# Fitting a nanobody to a hydrophobic patch with a charged rim

A site that mixes exposed hydrophobic side chains with charges of both signs poses two problems at once. A binder has to cover the nonpolar surface closely enough to displace water, while leaving each nearby charge either solvated or suitably paired. The target here, the GspE N-terminal domain-containing protein of a Desulfobacterales type II secretion system, presented such a site to a nanobody (VHH). All structures and changes in binding were computed, and none was measured.

Target sequence: MEHLDKRFGVIAIEKGFINLEQLLEALKVQITEELEQDKHRLIGAILVEKGFMNISQVDEVLKSMGIPGPRTGT

Starting nanobody: EVQLVESGGGVVQPGGSLRLSCAASGSIFTILQTYWYRQAAGIERELIATIDEDGSTNYVDSVKGRFTISRDNSENTMYLQMNSLRAEDTGLYYCAAFIQIGRRLNLYWGQGTLVTVSS

A model of the two together, with the target as the first chain:
């Protein structure tokens, strides 16, 4: 959860898809949703909603995170 | 252990429709972000649609207006309704989801279901 979101955000910055200010704004939304609405969205979903990334860019980051082997049934 | 299983693929005429399903089964779990991908032969995978746990959806331009992603949390099943199918939509369609079991969050993949649009 938080570790995955942090790794996602760092890679997205490294690829030039977002900057630090955009990542921090998305994190503020995420924390606010958890505290006030008991919602648990992944940072990538928030970044897309805010218009900072599109879903093709999201997949580029996911590819860089070492996805996947078959992980069903661990 | 959680397993994702796609179904609903097949052969259709151009302009036709298919509804794909992705059912999650296994231990007690929570499904977060869900993805539909497609892969044509010789081409790298393409993420085409997403749905988050609050139901917000996103699509690539090539499928927007023709495809609809949805989820039924009571059935742990995600869907892709595909309308106005074209020859270029032919490919292996597979779902993926970030699924939480206890404190662990992992990305799970289905095996894929083949969609062929005959031209």
């Amino acid at each position: 959860m938080e570790h995955l979101d942090k790794r996602f955000g760092v890679i997205a910055i490294e690829k030039g898809f977002i900057n630090l200010e955009q990542l921090l704004e998305a994190l503020k939304v995420q924390i606010t949703e958890e505290l006030e609405q008991d919602k648990h969205r992944l940072i990538g979903a928030i970044l897309v909603e805010k218009g900072f990334m599109n879903i093709s860019q999201v997949d580029e980051v996911l590819k860089s995170m070492g996805i996947p082997g078959p992980r069903t049934g661990t | 252990e959680v397993q994702l299983v796609e179904s609903g693929g097949g052969v259709v005429q151009p302009g036709g429709s298919l509804r794909l399903s992705c059912a999650a089964s296994g231990s007690i779990f929570t499904i977060l972000q869900t993805y539909w991908y497609r892969q044509a032969a010789g081409i790298e995978r393409e993420l085409i649609a997403t749905i988050d746990e609050d139901g917000s959806t996103n699509y690539v331009d090539s499928v927007k207006g023709r495809f609809t992603i949805s989820r039924d949390n009571s059935e742990n099943t995600m869907y892709l309704q595909m309308n106005s199918l074209r020859a270029e939509d032919t490919g292996l369609y597979y779902c993926a989801a970030f699924i939480q079991i206890g404190r662990r969050l992992n990305l799970y993949w289905g095996q894929g279901t083949l969609v062929t649009v005959s031209s």

Numbering runs sequentially along each chain and follows no antibody scheme. In the starting model, binder L32, Y35, F98, L105, L107 and W109 covered a patch that included target L4, L42, L62 and I67. Binder L47, T50, N58 and V60 gathered around target I55. At the rim, binder D52 and D54 formed salt bridges with target R41 and K39, respectively, while the framework engaged target D59 and K63. Each mutant was built from the running best and compared with it.

## CDR3 and the lysine at the rim

Within the binder, the Q100→Y substitution in CDR3 decreased predicted affinity for the target. The glutamine had only grazed target M1, and the mutant could not be placed on the target reliably. Such a marginal starting contact did little to explain the loss.

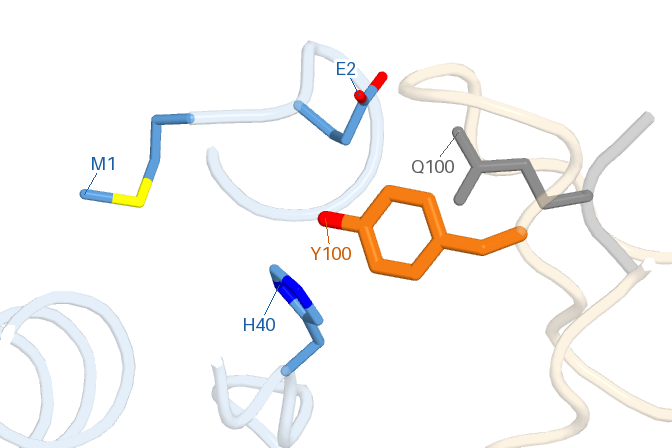
Binder Q100→Y is shown near target M1, E2 and H40, with the old side chain gray, the new one orange and target residues blue. Throughout, dashed lines are the polar contacts of just the one model drawn; the text counts only contacts that most of the models share.

Predicted binding strength for the Q100→L mutant was lower than for the running best. Leucine found no lasting partner in place of the light contact with target M1. Elsewhere, binder R45 was no longer near the like charge of target K63, which should if anything have helped, so the contacts left this result unexplained.

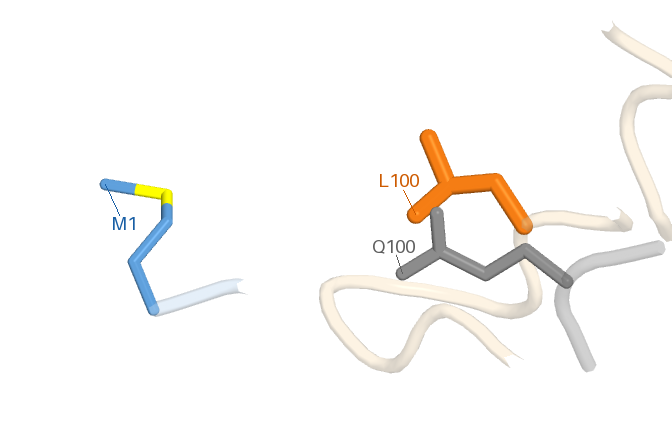
Binder Q100→L is shown with target M1.

With D54→E in CDR2, the modelled complex seemed more loosely bound. Aspartate had formed a salt bridge with target K39, whereas the glutamate mutant had no dependable binding geometry. Glutamate keeps the charge and adds one methylene group, which suggested that a negative charge alone did not make a side chain fit here.

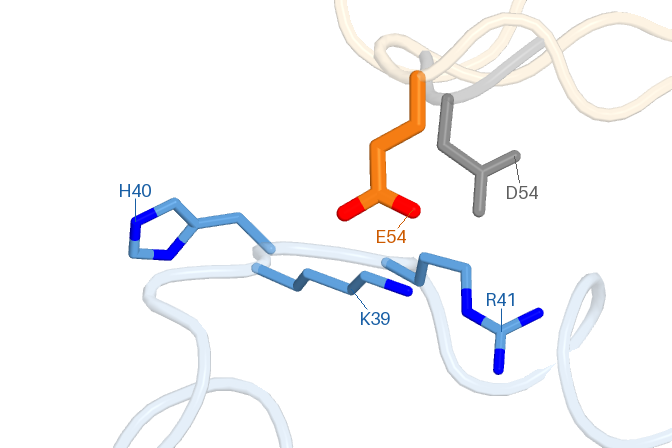
Binder D54→E is shown with target K39, H40 and R41.

According to the prediction, the Q33→I/D54→Q/L107→Q/Y108→L mutant bound the target far worse than the running best. Binder D54 had paired with target K39 and binder L107 had rested against target I67, while the other two positions had contributed little. No trustworthy complex emerged. Removing a charge and making a hydrophobic contact polar were both plausible costs, but they could not be separated.

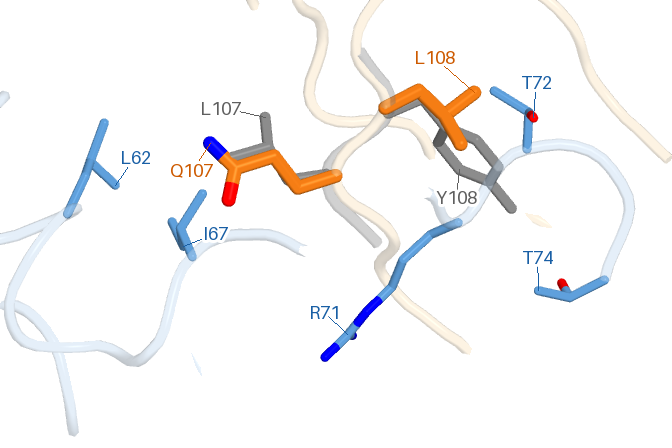
Binder L107→Q/Y108→L is shown with target L62, I67, R71, T72 and T74, with the mutant laid onto the earlier design's pose.

## Against the target's helices

The Y35→F/N106→R substitutions left the binder's predicted affinity about the same, and they were not kept. In CDR1, phenylalanine lay against target L62 as tyrosine had, suggesting that the ring mattered more than its hydroxyl. Binder position 106 had no stable partner in either form. Binder D54 gained a salt bridge to target R41 but also approached the like charge of target E49.

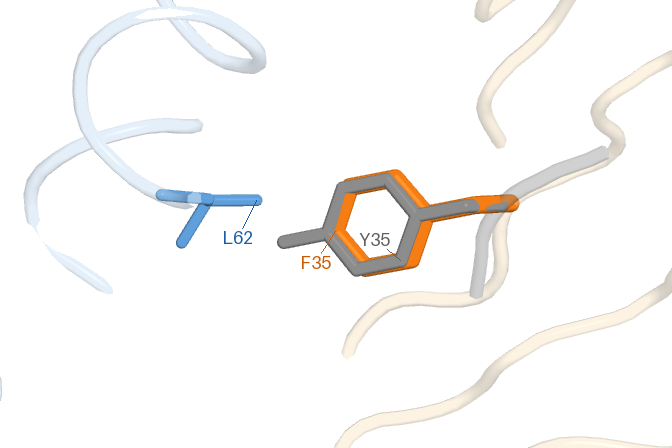
Binder Y35→F is shown with target L62.

Computed binding strength for T50→V/E53→A/Y59→T/Y108→F was lower than for the running best. Valine, similar in shape to threonine, preserved the contact with target I55. Binder position 53 lost a faint contact with target R41, position 59 still brushed target I55, and position 108 stayed unengaged. Binder Q33 even settled against target L42, so the contacts offered no clear cause.

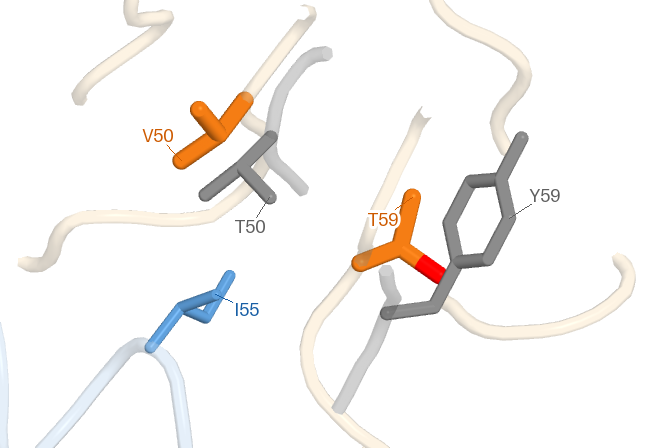
Binder T50→V/Y59→T is shown with target I55.

## The target's N-terminus and the surface facing CDR2

With L105→W in CDR3, the complex was predicted to be more loosely bound. Leucine had nestled against target M1 and L4, and the mutant had no well-defined position on the target. Both side chains are hydrophobic, so the size or shape of the rigid indole may have been the difficulty.

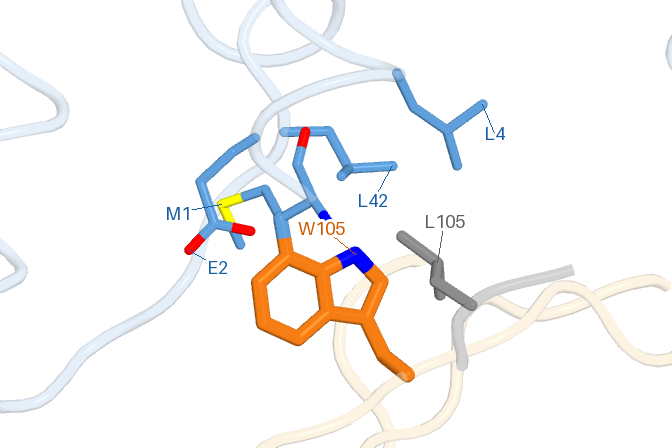
Binder L105→W is shown with target M1, E2, L4 and L42.

The prediction had D52→E/Y108→A binding far worse than the running best. Binder D52 had formed a salt bridge with target R41, Y108 had lacked a regular partner, and the mutant gave no reliable complex. A longer acid may have disturbed the pairing with arginine, although the missing tyrosine could also have altered CDR3 itself.

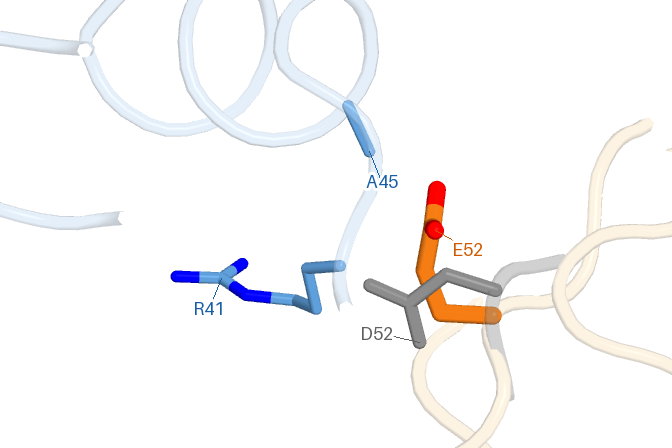
Binder D52→E is shown with target R41 and A45.

Within the binder, N58→A/Q100→R increased predicted affinity, and this mutant replaced the starting design as the running best. Alanine only skimmed target V48 and I55, where asparagine had sat closely, and arginine made no persistent contact. The new contacts lay elsewhere: binder D52, D54 and L105 drew against target R41, K39 and E2, respectively, while binder R45 let go of target D59 and K63. A smaller residue at 58 may have let CDR2 settle differently, but neither substitution was tested alone.

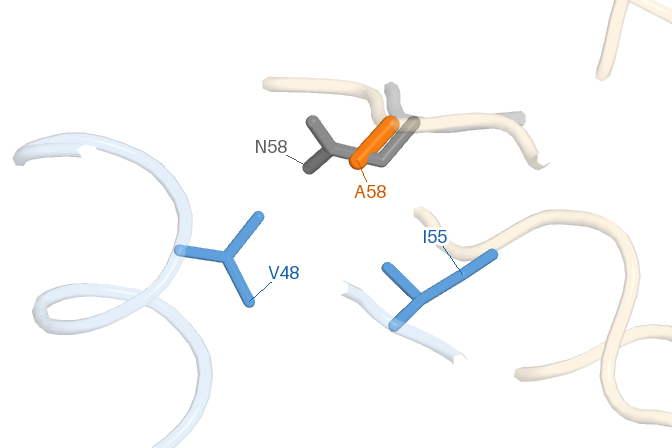
Binder N58→A is shown with target V48 and I55.

Binding strength for R103→S/L105→W was predicted to be lower than for the running best. Serine gave up a faint contact with target E2. Tryptophan covered target M1, L4 and L42, where leucine had met E2 and L4. The broader hydrophobic contact brought no net benefit, in keeping with the earlier result for L105→W alone.

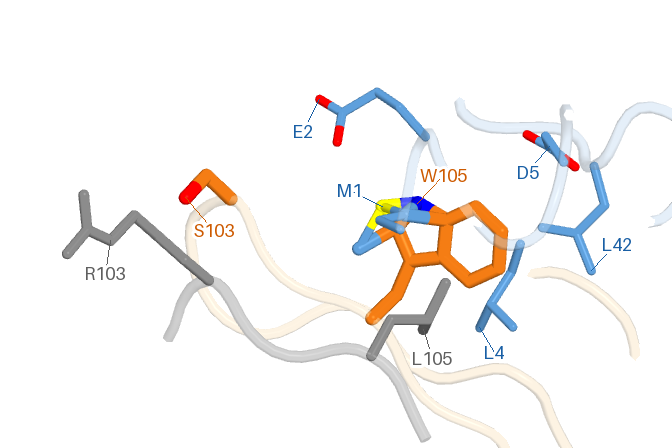
Binder R103→S/L105→W is shown with target M1, E2, L4, D5 and L42.

With S56→N in CDR2, the modelled complex seemed more tightly bound, and the substitution was carried forward. Both side chains made only glancing contact with target R41 and E49, and binder L105 lost its contact with target E2. An amide reaches farther than a hydroxyl and can donate and accept hydrogen bonds, which might suit these charged neighbors, but the contacts showed no clear reason for the gain.

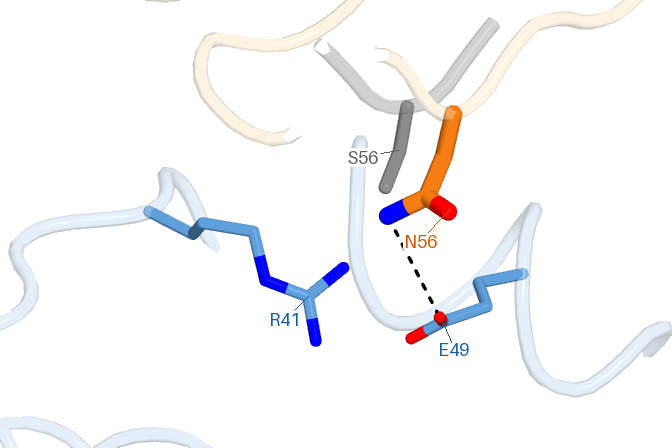
Binder S56→N is shown with target R41 and E49.

## The hydrophobic center and its neighbors

According to the prediction, Q33→D/T34→M/E53→S/F98→W bound the target better than the running best, and all four substitutions were kept. Binder D33 lay against target L42, which glutamine had only brushed, and binder D52 gained contact with target A45. Tryptophan retained target L4, L42 and I67 but not L62. Serine eased away from target R41, and binder position 34 remained out of contact. A closer fit around target L42 was one possible explanation, though no single substitution could be credited.

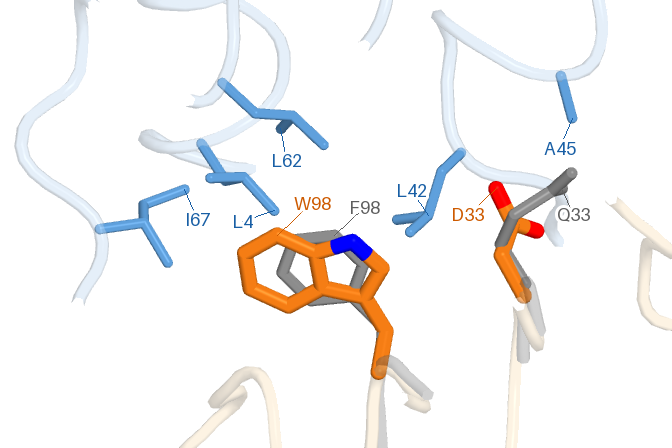
Binder Q33→D/F98→W is shown with target L4, L42, A45, L62 and I67.

The D33→I/N56→I/W98→L/L105→K substitutions sharply decreased the binder's predicted affinity. In the running best, binder N56 now formed a hydrogen bond with target E49, while the other three residues together covered target L4, L42 and I67. The mutant could not be positioned with confidence. Losing the amide, shrinking the aromatic side chain and putting a charge beside target L4 could each have contributed.

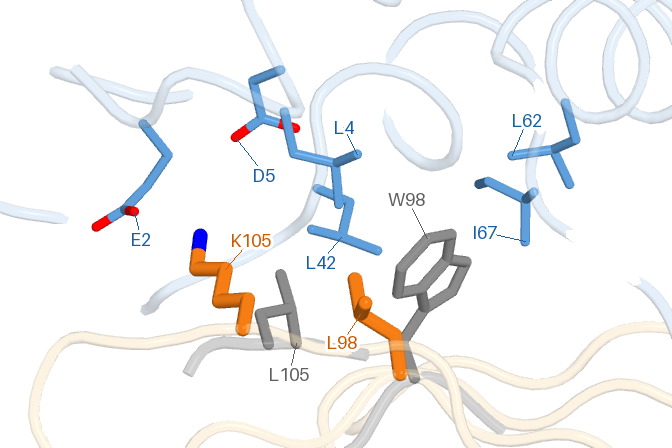
Binder W98→L/L105→K is shown with target E2, L4, D5, L42, L62 and I67.

Predicted binding strength for T50→I/L107→N was far lower than for the running best. Isoleucine still met target I55, but the polar asparagine only grazed target I67 and P68. Binder L32, Y35 and D52 lost their contacts with target L42, L62 and A45, respectively. New contacts, including a hydrogen bond from binder D33 to the backbone of target L42, did not compensate. Either extra bulk at 50 or a weaker hold at 107 may have shifted the interface.

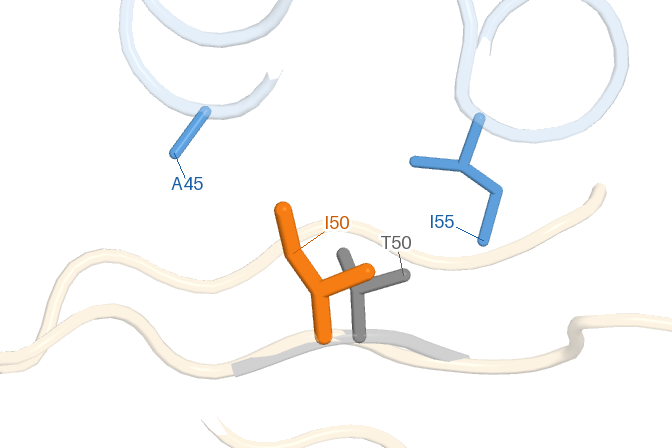
Binder T50→I is shown with target A45 and I55.

With D33→I/L105→R, the computed complex seemed much more loosely bound. Arginine formed salt bridges with target E2 and D5 and reached target L42, but it gave up leucine's contact with target L4. Isoleucine sat farther from target L42 than aspartate had, and binder D52 lost target A45. Exposed salt bridges often return little once the cost of shedding water is paid, and here they apparently could not offset the lost packing.

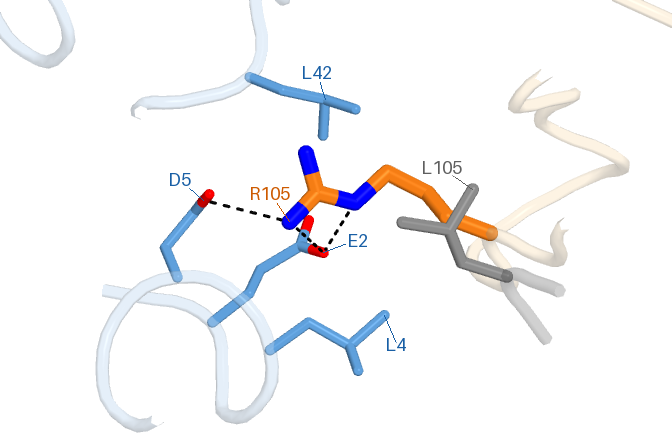
Binder L105→R is shown with target E2, L4, D5 and L42.

The Y35→V/D52→E mutant was predicted to bind far worse than the running best. The tyrosine had covered target L62, and the aspartate had engaged target R41 and A45. No credible arrangement of the mutant complex was found. Valine may have been too short to replace the ring, and D52→E had now appeared in two large losses, though never alone.

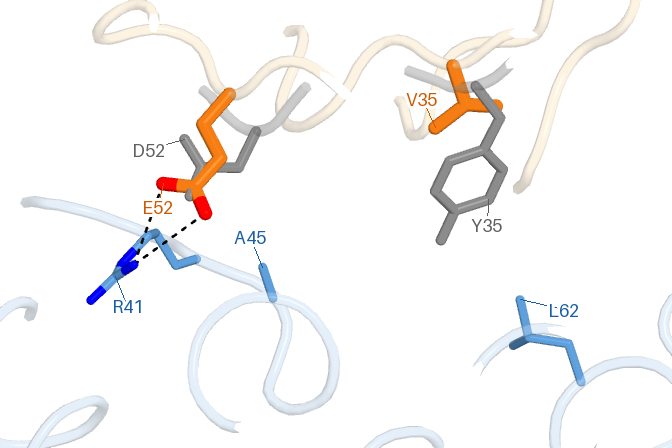
Binder Y35→V/D52→E is shown with target R41, A45 and L62.

Within the binder, N56→Y/W98→I greatly decreased expected affinity. Tyrosine lay against target V48 and E49 but lacked the hydrogen bond to the latter. Isoleucine kept target L4 and L42 without reaching I67, and binder Y35 came away from target L62. Spanning this patch may require a broad aromatic side chain, although the substitution at 56 could have shared in the loss.

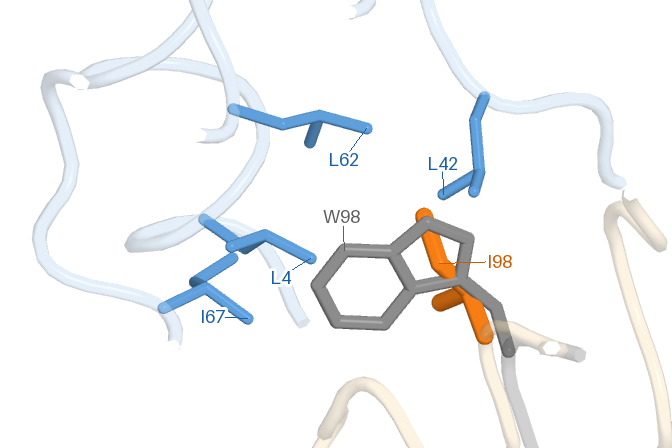
Binder W98→I is shown with target L4, L42, L62 and I67.

## The target's basic loop

Computed binding strength for T50→L/D54→V/N56→S/R100→Y seemed level with the running best, which was retained. Leucine maintained contact with target I55. Valine rested against target K39 and R41 without salt bridges, and it removed a negative charge from beside target E33. Serine lost the hydrogen bond to target E49, while tyrosine gained one to target E2 and binder S53 gained one to the backbone of target H40. Gains and losses may have cancelled, so the charge at 54 was dispensable in this combination.

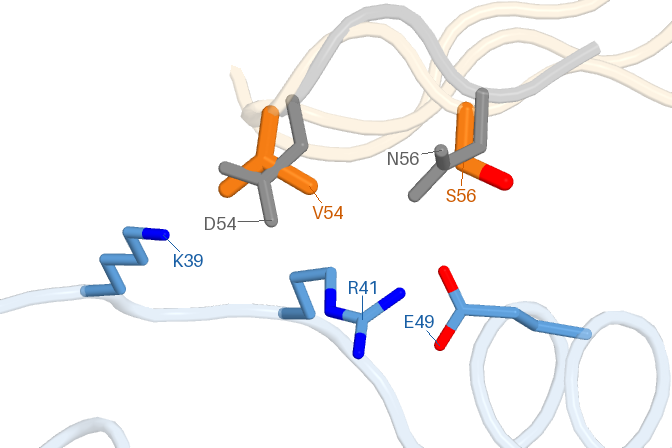
Binder D54→V/N56→S is shown with target K39, R41 and E49.

With L32→Y/Y35→S/D52→T/D54→E, the predicted complex seemed far more loosely bound. The new tyrosine kept target L42 and added M1 and H40, but serine left target L62 behind. Threonine lost the salt bridge to target R41, and glutamate lay along target K39 and R41 without pairing with either charge. The loss of both ring contact and salt bridges probably outweighed the wider coverage at 32.

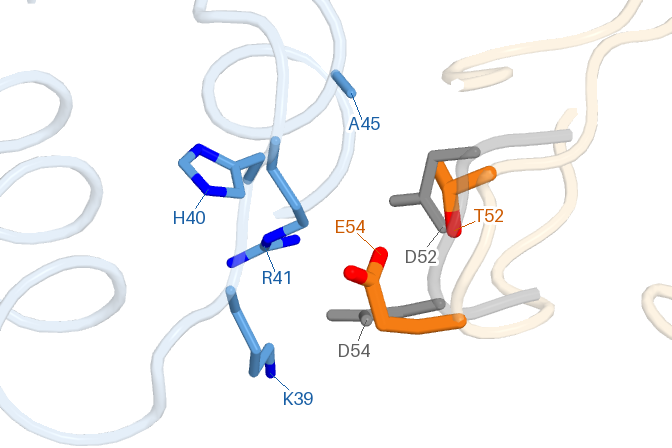
Binder D52→T/D54→E is shown with target K39, H40, R41 and A45.

## The whole interface

The best design overall carried Q33→D/T34→M/E53→S/S56→N/N58→A/F98→W/Q100→R. It was predicted to bind far better than the starting nanobody, and its interface was modelled with confidence.

Final nanobody: EVQLVESGGGVVQPGGSLRLSCAASGSIFTILDMYWYRQAAGIERELIATIDSDGNTAYVDSVKGRFTISRDNSENTMYLQMNSLRAEDTGLYYCAAWIRIGRRLNLYWGQGTLVTVSS

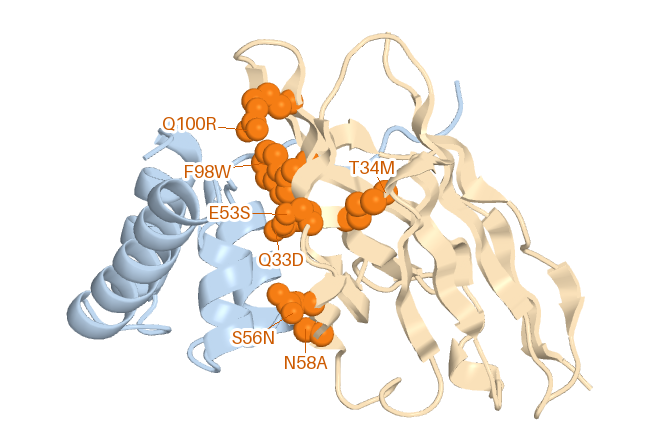
The final complex is shown with the target pale blue, the binder pale orange and the side chains that differ from the start as orange spheres.

At the hydrophobic center, the predictions favored a broad aromatic at binder position 98 across target L4, L42 and I67, and a tyrosine or phenylalanine at 35 against target L62. Leucines at binder positions 32, 105 and 107 met target L42, L4 and I67, respectively, and binder D33 also lay against target L42. Binder L47, T50 and V60 surrounded target I55. Framework Y37 and W109, which were never varied, supplied hydrogen bonds to target D59 and the backbone of target P68.

At the rim, the predictions favored compact polar side chains: binder D52 paired with target R41, and binder N56 hydrogen-bonded to target E49. Aspartate at 54 suited target K39 and R41, although valine was tolerated in one combination.

The clearest things to avoid, each unfavorable alone in the starting design, were glutamate at 54, tryptophan at 105, and leucine or tyrosine at 100, though that tyrosine was later tolerated alongside other substitutions. Combined mutants also argued against replacing binder D52, putting isoleucine at 33, removing the rings at 35 or 98, and making 105 charged or 107 polar. Overall, the predictions favored keeping the hydrophobic center closely covered over adding contacts at its edge.